# Editing a minibinder against a Brachyspira PRD domain-containing protein

Target, a PRD domain-containing protein from Brachyspira: MIIKKILNNNVVASTSENGQEIIVVGNGIGFRQKAGQEIDDKKIDKIFRMDTEASTDKLKQLFIEVKIESINASSEIIEYAKKNLKKDLNKNIYITLTDHIDFAIERFEKRIDFRNALYWEIRKIYKKEFEIGQYALNIIEKHFSIRLPEEEAAAIATHIVNAEYDGNMSHTESMIGIVKESINVVSLFVGKQLDEDSLDYQRFVTHLLFFAQRIIEKKFLEVKSNVLADTIKNEYPEEYKCAIKISDLLSREYGIEIGDEEITFLAVHIIRVVS

Starting binder: QEDRYYLIRKLLRFLGKASRKKRRKILEKFAKANPKVAFFFYTLVTFYLIYGNDDYDDDDGYNDPDYRFGDDEFSDDFDDDGDDFDELLELLLR

Computed backbone of the complex, before any changes:
Amino acid sequence: MIIKKILNNNVVASTSENGQEIIVVGNGIGFRQKAGQEIDDKKIDKIFRMDTEASTDKLKQLFIEVKIESINASSEIIEYAKKNLKKDLNKNIYITLTDHIDFAIERFEKRIDFRNALYWEIRKIYKKEFEIGQYALNIIEKHFSIRLPEEEAAAIATHIVNAEYDGNMSHTESMIGIVKESINVVSLFVGKQLDEDSLDYQRFVTHLLFFAQRIIEKKFLEVKSNVLADTIKNEYPEEYKCAIKISDLLSREYGIEIGDEEITFLAVHIIRVVS
Amino acid sequence: QEDRYYLIRKLLRFLGKASRKKRRKILEKFAKANPKVAFFFYTLVTFYLIYGNDDYDDDDGYNDPDYRFGDDEFSDDFDDDGDDFDELLELLLR
């Protein structure tokens, strides 16, 4: 393999046998090297090939800026995730997860506190991916000697979930639209604007984002028991009616039918934001 | 009200075009002011990077197809949008 371009000391661009650009990673693989020289095969840790030229360019820009340990940790996590889910993942996860891990280490070292308001929802809804995220914390500790908090397991799970599905701009716009319209329904229910500066409001918006993602991808909550739904119907009938209005909006505007567990999910979070 | 969603959507488009260093600085500033919602904001940016692959003529992404404010010809003609970003961030953090 011939070096096409030195990206940094640990990352070079090359060309495969069929002429497609590849990214080659290894400690010192680019150190004191120049374009046109052969790659030292003994230094190769991993070779990356993306599906498009655009995603290859995004990967190159990322790998110039991040630590090689972030690249190696994310690759190990992604391979573990593929084996445990028994499915392939969208290759954009090499971009998003590597960036996330590199930034999470930076945040930890700077003592910048990110909280994950959706920790329990992710753990409940995406149980397999959350367990992979927990194991990922062990992999990250192996590479960095840093133990990230459990909130990061949920964040890592989110990256894995997103990579199980191909996204596009219409998907993102639909999610934002569902969130916007759901908040409008709640505002009409209470007869005033919600306090948009409150943490309860911002937590509610975050819950609605994950709700919107689930229903667009048709990964609805499973019906387990009606005890919670019955309790909410009896104790919080107006908030439950508000959740039904959101359900009606989804049916009318998006052609999406949601079941009682999703309505109950909405009602629980409506209760929290309007109290 | 619905202005918050336009602001969030505009902010996501701005962040999607920004460099990685700039996005991280913005997220750090946001997290220092409001750590409980930092993952909310980061999640939005992550979804936009994965699912929001805009083409470059997505300026009419408003719900009003006749609206052409996206031309921005009445301010600085050479696309200095730094003040617009700071204004959007201030409104979001309020």

Nothing here was measured: all structures and outcomes are computed predictions.

## Lys36Glu+Phe39His

Q: What does Lys36Glu+Phe39His, in binder helix 3, do?

A: It is predicted to stabilize the complex and becomes the incumbent, the best design so far. Lys36 only grazes target Arg115 and Ala117, whereas Glu36 lies against Arg115 and forms a salt bridge with Arg203. His39 keeps target Arg115 and Asn116 but gives up Phe114 and Ala155. An acid plausibly suits these arginines, though neither edit is tested alone.

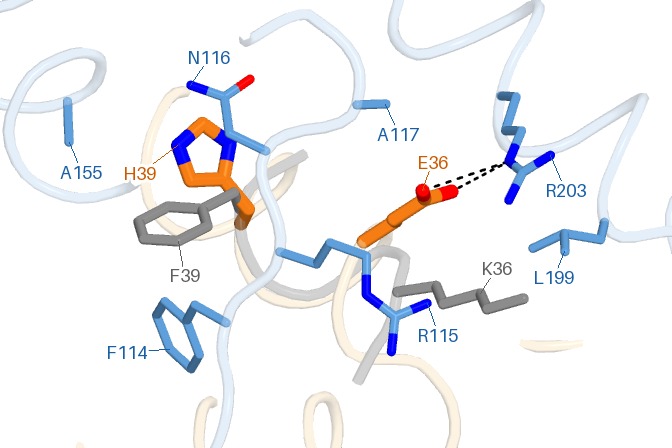
Lys36Glu+Phe39His near target Arg115, Asn116 and Arg203, with old side chains gray, new ones orange and target residues blue. Only one of the repeated predictions is pictured each time, with dashes for its possible hydrogen bonds; the text counts only contacts that most of the models share.

## Pro35Asp

Q: How does Pro35Asp, in helix 3, fare?

A: The model predicts a destabilized complex. Pro35 touches target Asp113 and Phe114, and its backbone hydrogen-bonds to Arg115. Asp35 holds none of these, the binder moves, and its Glu36 salt bridge breaks. Proline's rigid ring may be what fits this target loop.

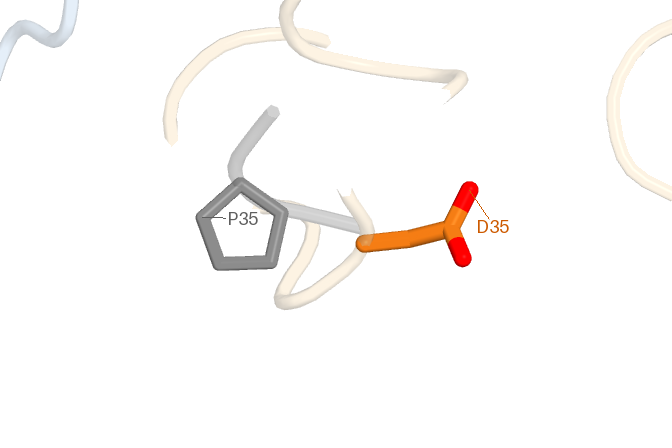
Pro35Asp, with the old binder overlaid on the new pose.

## Glu2Phe

Q: Does Glu2Phe, in helix 1, matter?

A: Predicted stability is about unchanged, so the incumbent stays. Glu2 merely brushes target Lys180, and Phe2 finds no lasting partner. This position seems peripheral.

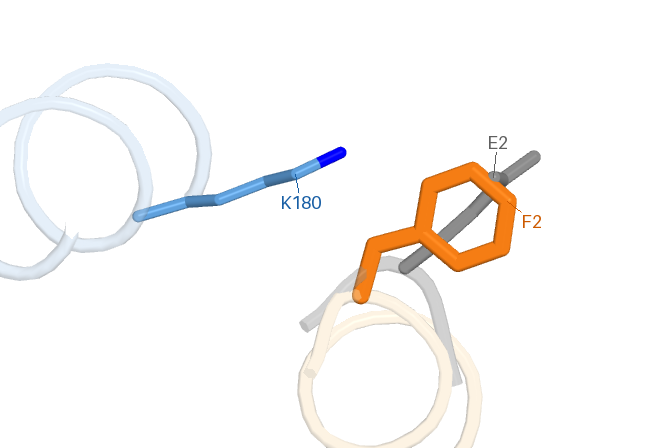
Glu2Phe and target Lys180.

## Ala38Phe+Gly52Glu

Q: What follows from Ala38Phe in helix 3 with Gly52Glu in the next loop?

A: The pair is predicted to destabilize the complex. Phe38 meets target Phe114, as alanine does, while Glu52 adds a salt bridge to Lys58 and contact with Met169. However, the binder repositions, losing its Pro35 backbone bond and Tyr42's contact with target Phe103. Those losses may outweigh the gains, and either edit could be responsible.

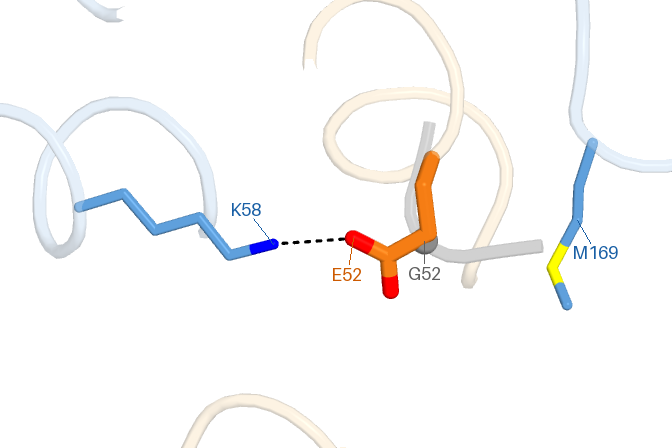
Gly52Glu with target Lys58 and Met169.

## Tyr42Arg

Q: What happens with Tyr42Arg, in helix 3?

A: Strong destabilization is predicted, and the mutant cannot be placed reliably. Tyr42 nestles among target His100, Phe103 and Phe114. A flexible, charged arginine probably cannot replace a flat ring in this aromatic cluster.

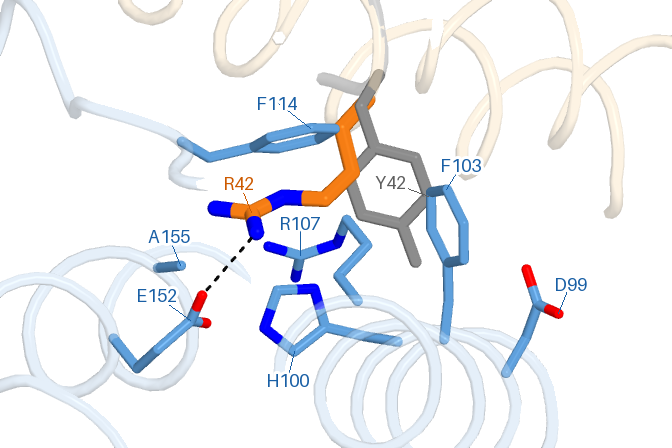
Tyr42Arg near target His100, Phe103 and Phe114.

## Ile50Gln+Arg94His

Q: How does Ile50Gln in helix 3 fare with Arg94His at the binder's C-terminus?

A: Together they are predicted to destabilize the complex. As the binder shifts, position 50 trades target Asn92 and Thr96 for Asn162. His94 loses arginine's contact and backbone hydrogen bond with target Asp197. The two effects cannot be separated.

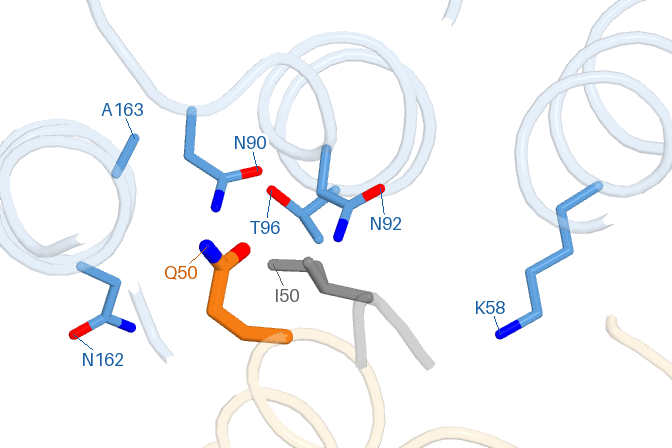
Ile50Gln near target Asn92, Thr96 and Asn162.

## Leu44His

Q: What does Leu44His, in helix 3, do?

A: This mutant is predicted to stabilize the complex and takes over as incumbent. Leu44 touches target Leu209, whereas His44 rests against Glu173, a plausible partner for a polar ring. The binder resettles, bringing Ile50 to target Ile95 and Tyr51 to Asn90, while its own Tyr5 and Arg94 lose contacts. The benefit may partly reflect this new seating.

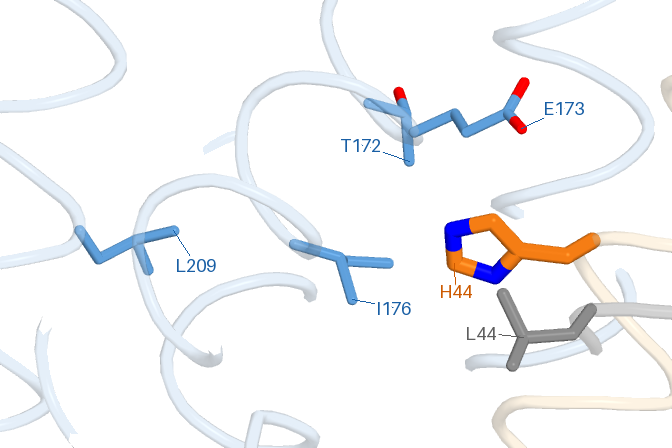
Leu44His with target Glu173 and Leu209.

## Tyr42His

Q: How does Tyr42His, in helix 3, compare with the incumbent?

A: Predicted stability holds about level, and tyrosine stays. His42 lacks tyrosine's hydrogen bonds to target Asp99 and the His100 backbone, yet still touches His100, Phe103 and Phe114. Taken with the arginine mutant, this suggests the ring matters more than those bonds.

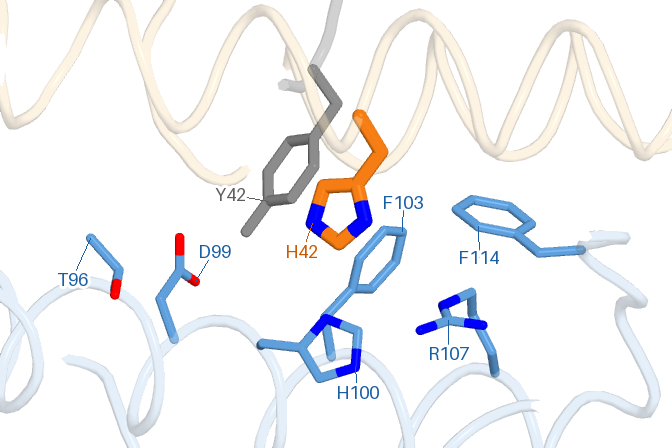
Tyr42His with target Asp99, His100, Phe103 and Phe114.

## Glu28Ala

Q: What is the effect of Glu28Ala, in helix 2?

A: The prediction shows little change, and the edit is dropped. Glu28 touches target Phe103 and Ile112 and pairs with Lys110, but sits near the like-charged Glu106. Ala28 keeps only Ile112. Lost attraction and relieved repulsion may roughly cancel.

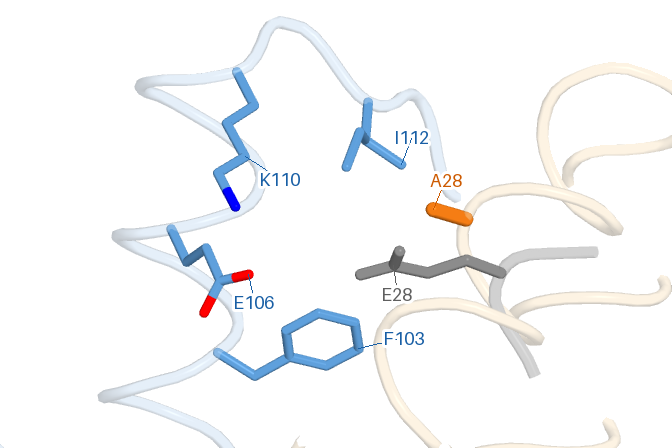
Glu28Ala near target Phe103, Glu106, Lys110 and Ile112.

## Leu27Val+Tyr51Ala

Q: What comes of Leu27Val in helix 2 with Tyr51Ala in helix 3?

A: The complex is predicted to be severely destabilized, with no dependable binding arrangement. In the incumbent, Leu27 leans on target Phe103, and Tyr51 spans Asn90, Asn92, Asn162, Asp166 and Gly167. Shortening both probably removes important packing, though each edit's share is unknown.

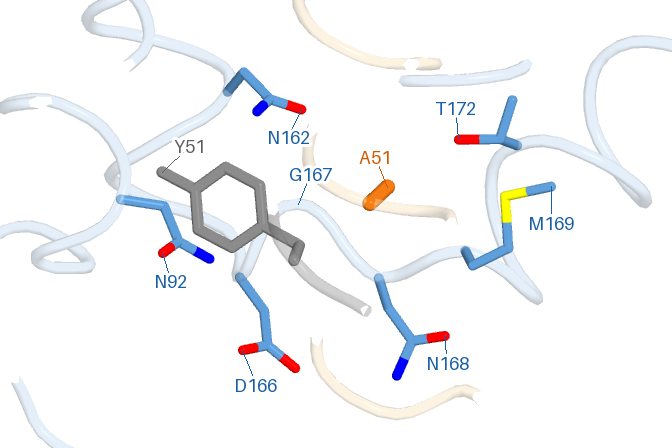
Tyr51Ala near target Asn92, Asn162, Asp166 and Gly167.

## Pro35Ile

Q: What about Pro35Ile, in helix 3?

A: It is predicted to destabilize the complex sharply, leaving the binder's placement uncertain. Pro35 sits against target Phe114 and Arg115, with a backbone bond to the latter. Since both acidic and hydrophobic replacements lose ground, proline's shape or backbone constraint is likely what counts.

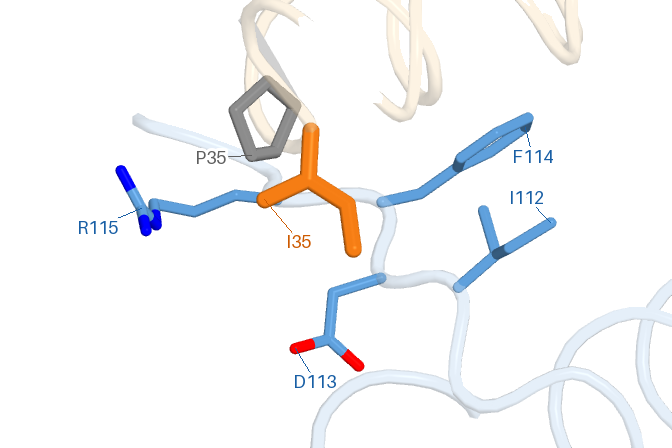
Pro35Ile overlaid on the earlier design's pose, near target Phe114 and Arg115.

## Glu28Ser+Phe47Asn

Q: How does Glu28Ser in helix 2 fare with Phe47Asn in helix 3?

A: Neither stabilization nor destabilization is predicted, so the incumbent stands. Ser28, like alanine, keeps only target Ile112. Phe47 covers target Thr158, His159 and Asn162, while Asn47 instead hydrogen-bonds to Asn168, Ser170 and the Met169 backbone. These bonds may offset the lost packing.

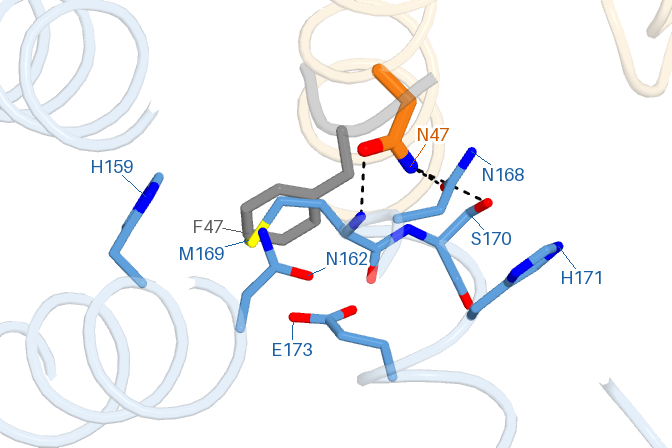
Phe47Asn near target His159, Asn162, Asn168 and Ser170.

## Ala38Phe+Ile50Ala

Q: What does Ala38Phe+Ile50Ala, in helix 3, do?

A: A destabilized complex is predicted. Phe38 reaches beyond target Phe114 to Phe103 and Arg107. Ala50 exchanges isoleucine's packing against target Asn92, Ile95 and Thr96 for a backbone hydrogen bond to Asn92. Binder Ala31 and Pro35 leave target Phe114, and Pro35's backbone bond breaks, as in the earlier Phe38 mutant. Bulk at 38 may pry this region apart, but that edit is never isolated.

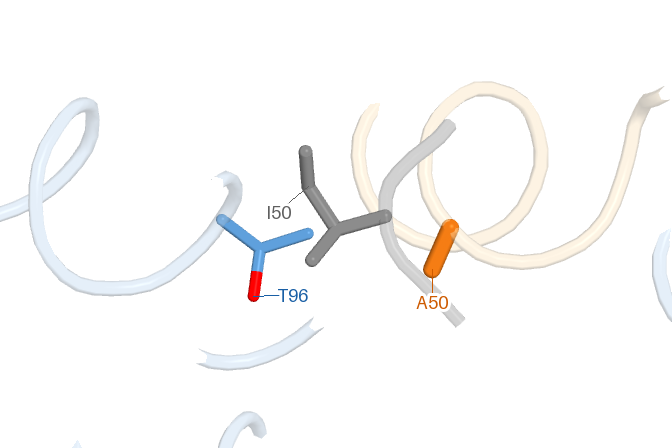
Ile50Ala near target Thr96, with the old binder overlaid on the new pose.

## Phe47His

Q: Does Phe47His, in helix 3, change anything?

A: Stability is predicted to stay much the same, and phenylalanine is retained. His47 leaves target Thr158, His159 and Asn162 to hydrogen-bond with Asn168. As with Asn47, the binder adjusts and its His39 switches hydrogen-bond partner from target Asn116 to Glu173. The two arrangements appear comparable.

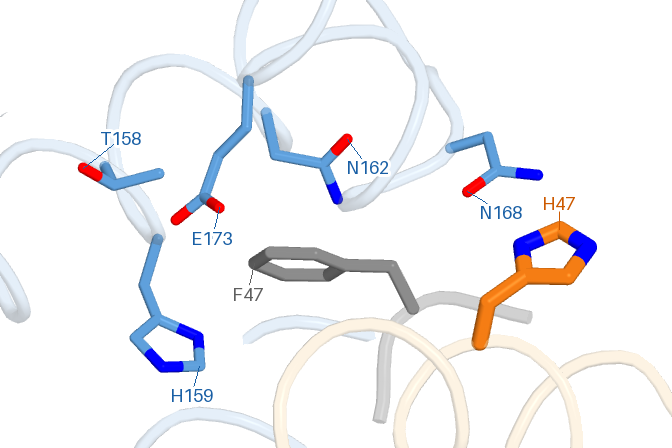
Phe47His with target Thr158, His159, Asn162 and Asn168.

## Thr43Met+Ile50Ala

Q: What does Thr43Met+Ile50Ala, in helix 3, do?

A: The pair is predicted to stabilize the complex and becomes the incumbent. Thr43 has no consistent partner, but the longer, nonpolar Met43 reaches target Thr158 and Met169. Ala50 keeps target Ile95 and hydrogen-bonds through its backbone to Lys58 and Asn92. The binder shifts, and its His44 gains a hydrogen bond to target Glu173. Ile50Ala thus appears in both a worse and a better mutant, so its companion edit matters, but its own contribution is unknown.

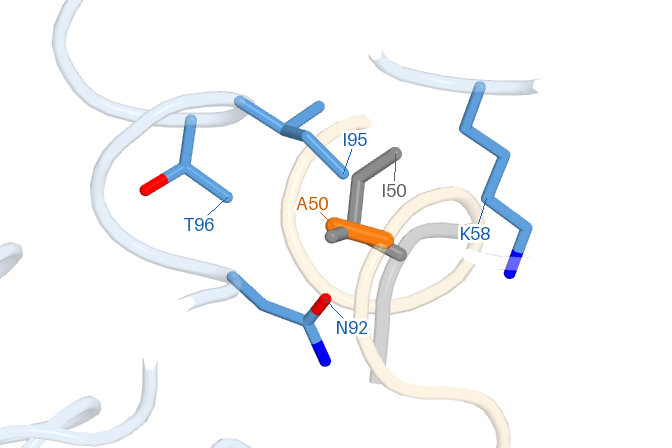
Ile50Ala with target Lys58, Asn92, Ile95 and Thr96.

## What this target wants

The best design carries Lys36Glu+Phe39His+Thr43Met+Leu44His+Ile50Ala and is predicted, with a confidently modelled interface, to form a far more stable complex than the starting binder.

Final binder: QEDRYYLIRKLLRFLGKASRKKRRKILEKFAKANPEVAHFFYMHVTFYLAYGNDDYDDDDGYNDPDYRFGDDEFSDDFDDDGDDFDELLELLLR

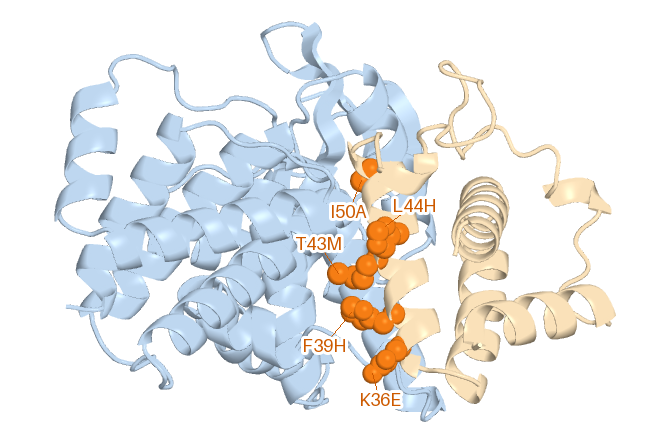
The whole final complex, with target pale blue, binder pale orange and changed side chains as orange spheres.

The predictions favor covering the target's aromatic patch at His100, Phe103 and Phe114, with tyrosine or histidine at binder position 42 and proline at 35 beside the adjoining loop. Binder Leu27, Ala31 and Ala38 also line this patch. Binder Arg20 and Arg24, never edited, pair with the target's acidic Glu65, Asp99, Asp102 and Glu106.

Along helix 3, the predictions favor histidine at 44 facing target Glu173. They also favor Glu36 with His39 near target Arg115, and Met43 against target Met169 with a small Ala50, each supported only as a pair. Binder positions 2, 28 and 47 tolerate the replacements tried.

The predictions argue against replacing Pro35, putting arginine at 42, or shortening Leu27 and Tyr51 together. More tentatively, they disfavor bulk at 38, where added contacts come with losses at the target's Phe114 loop.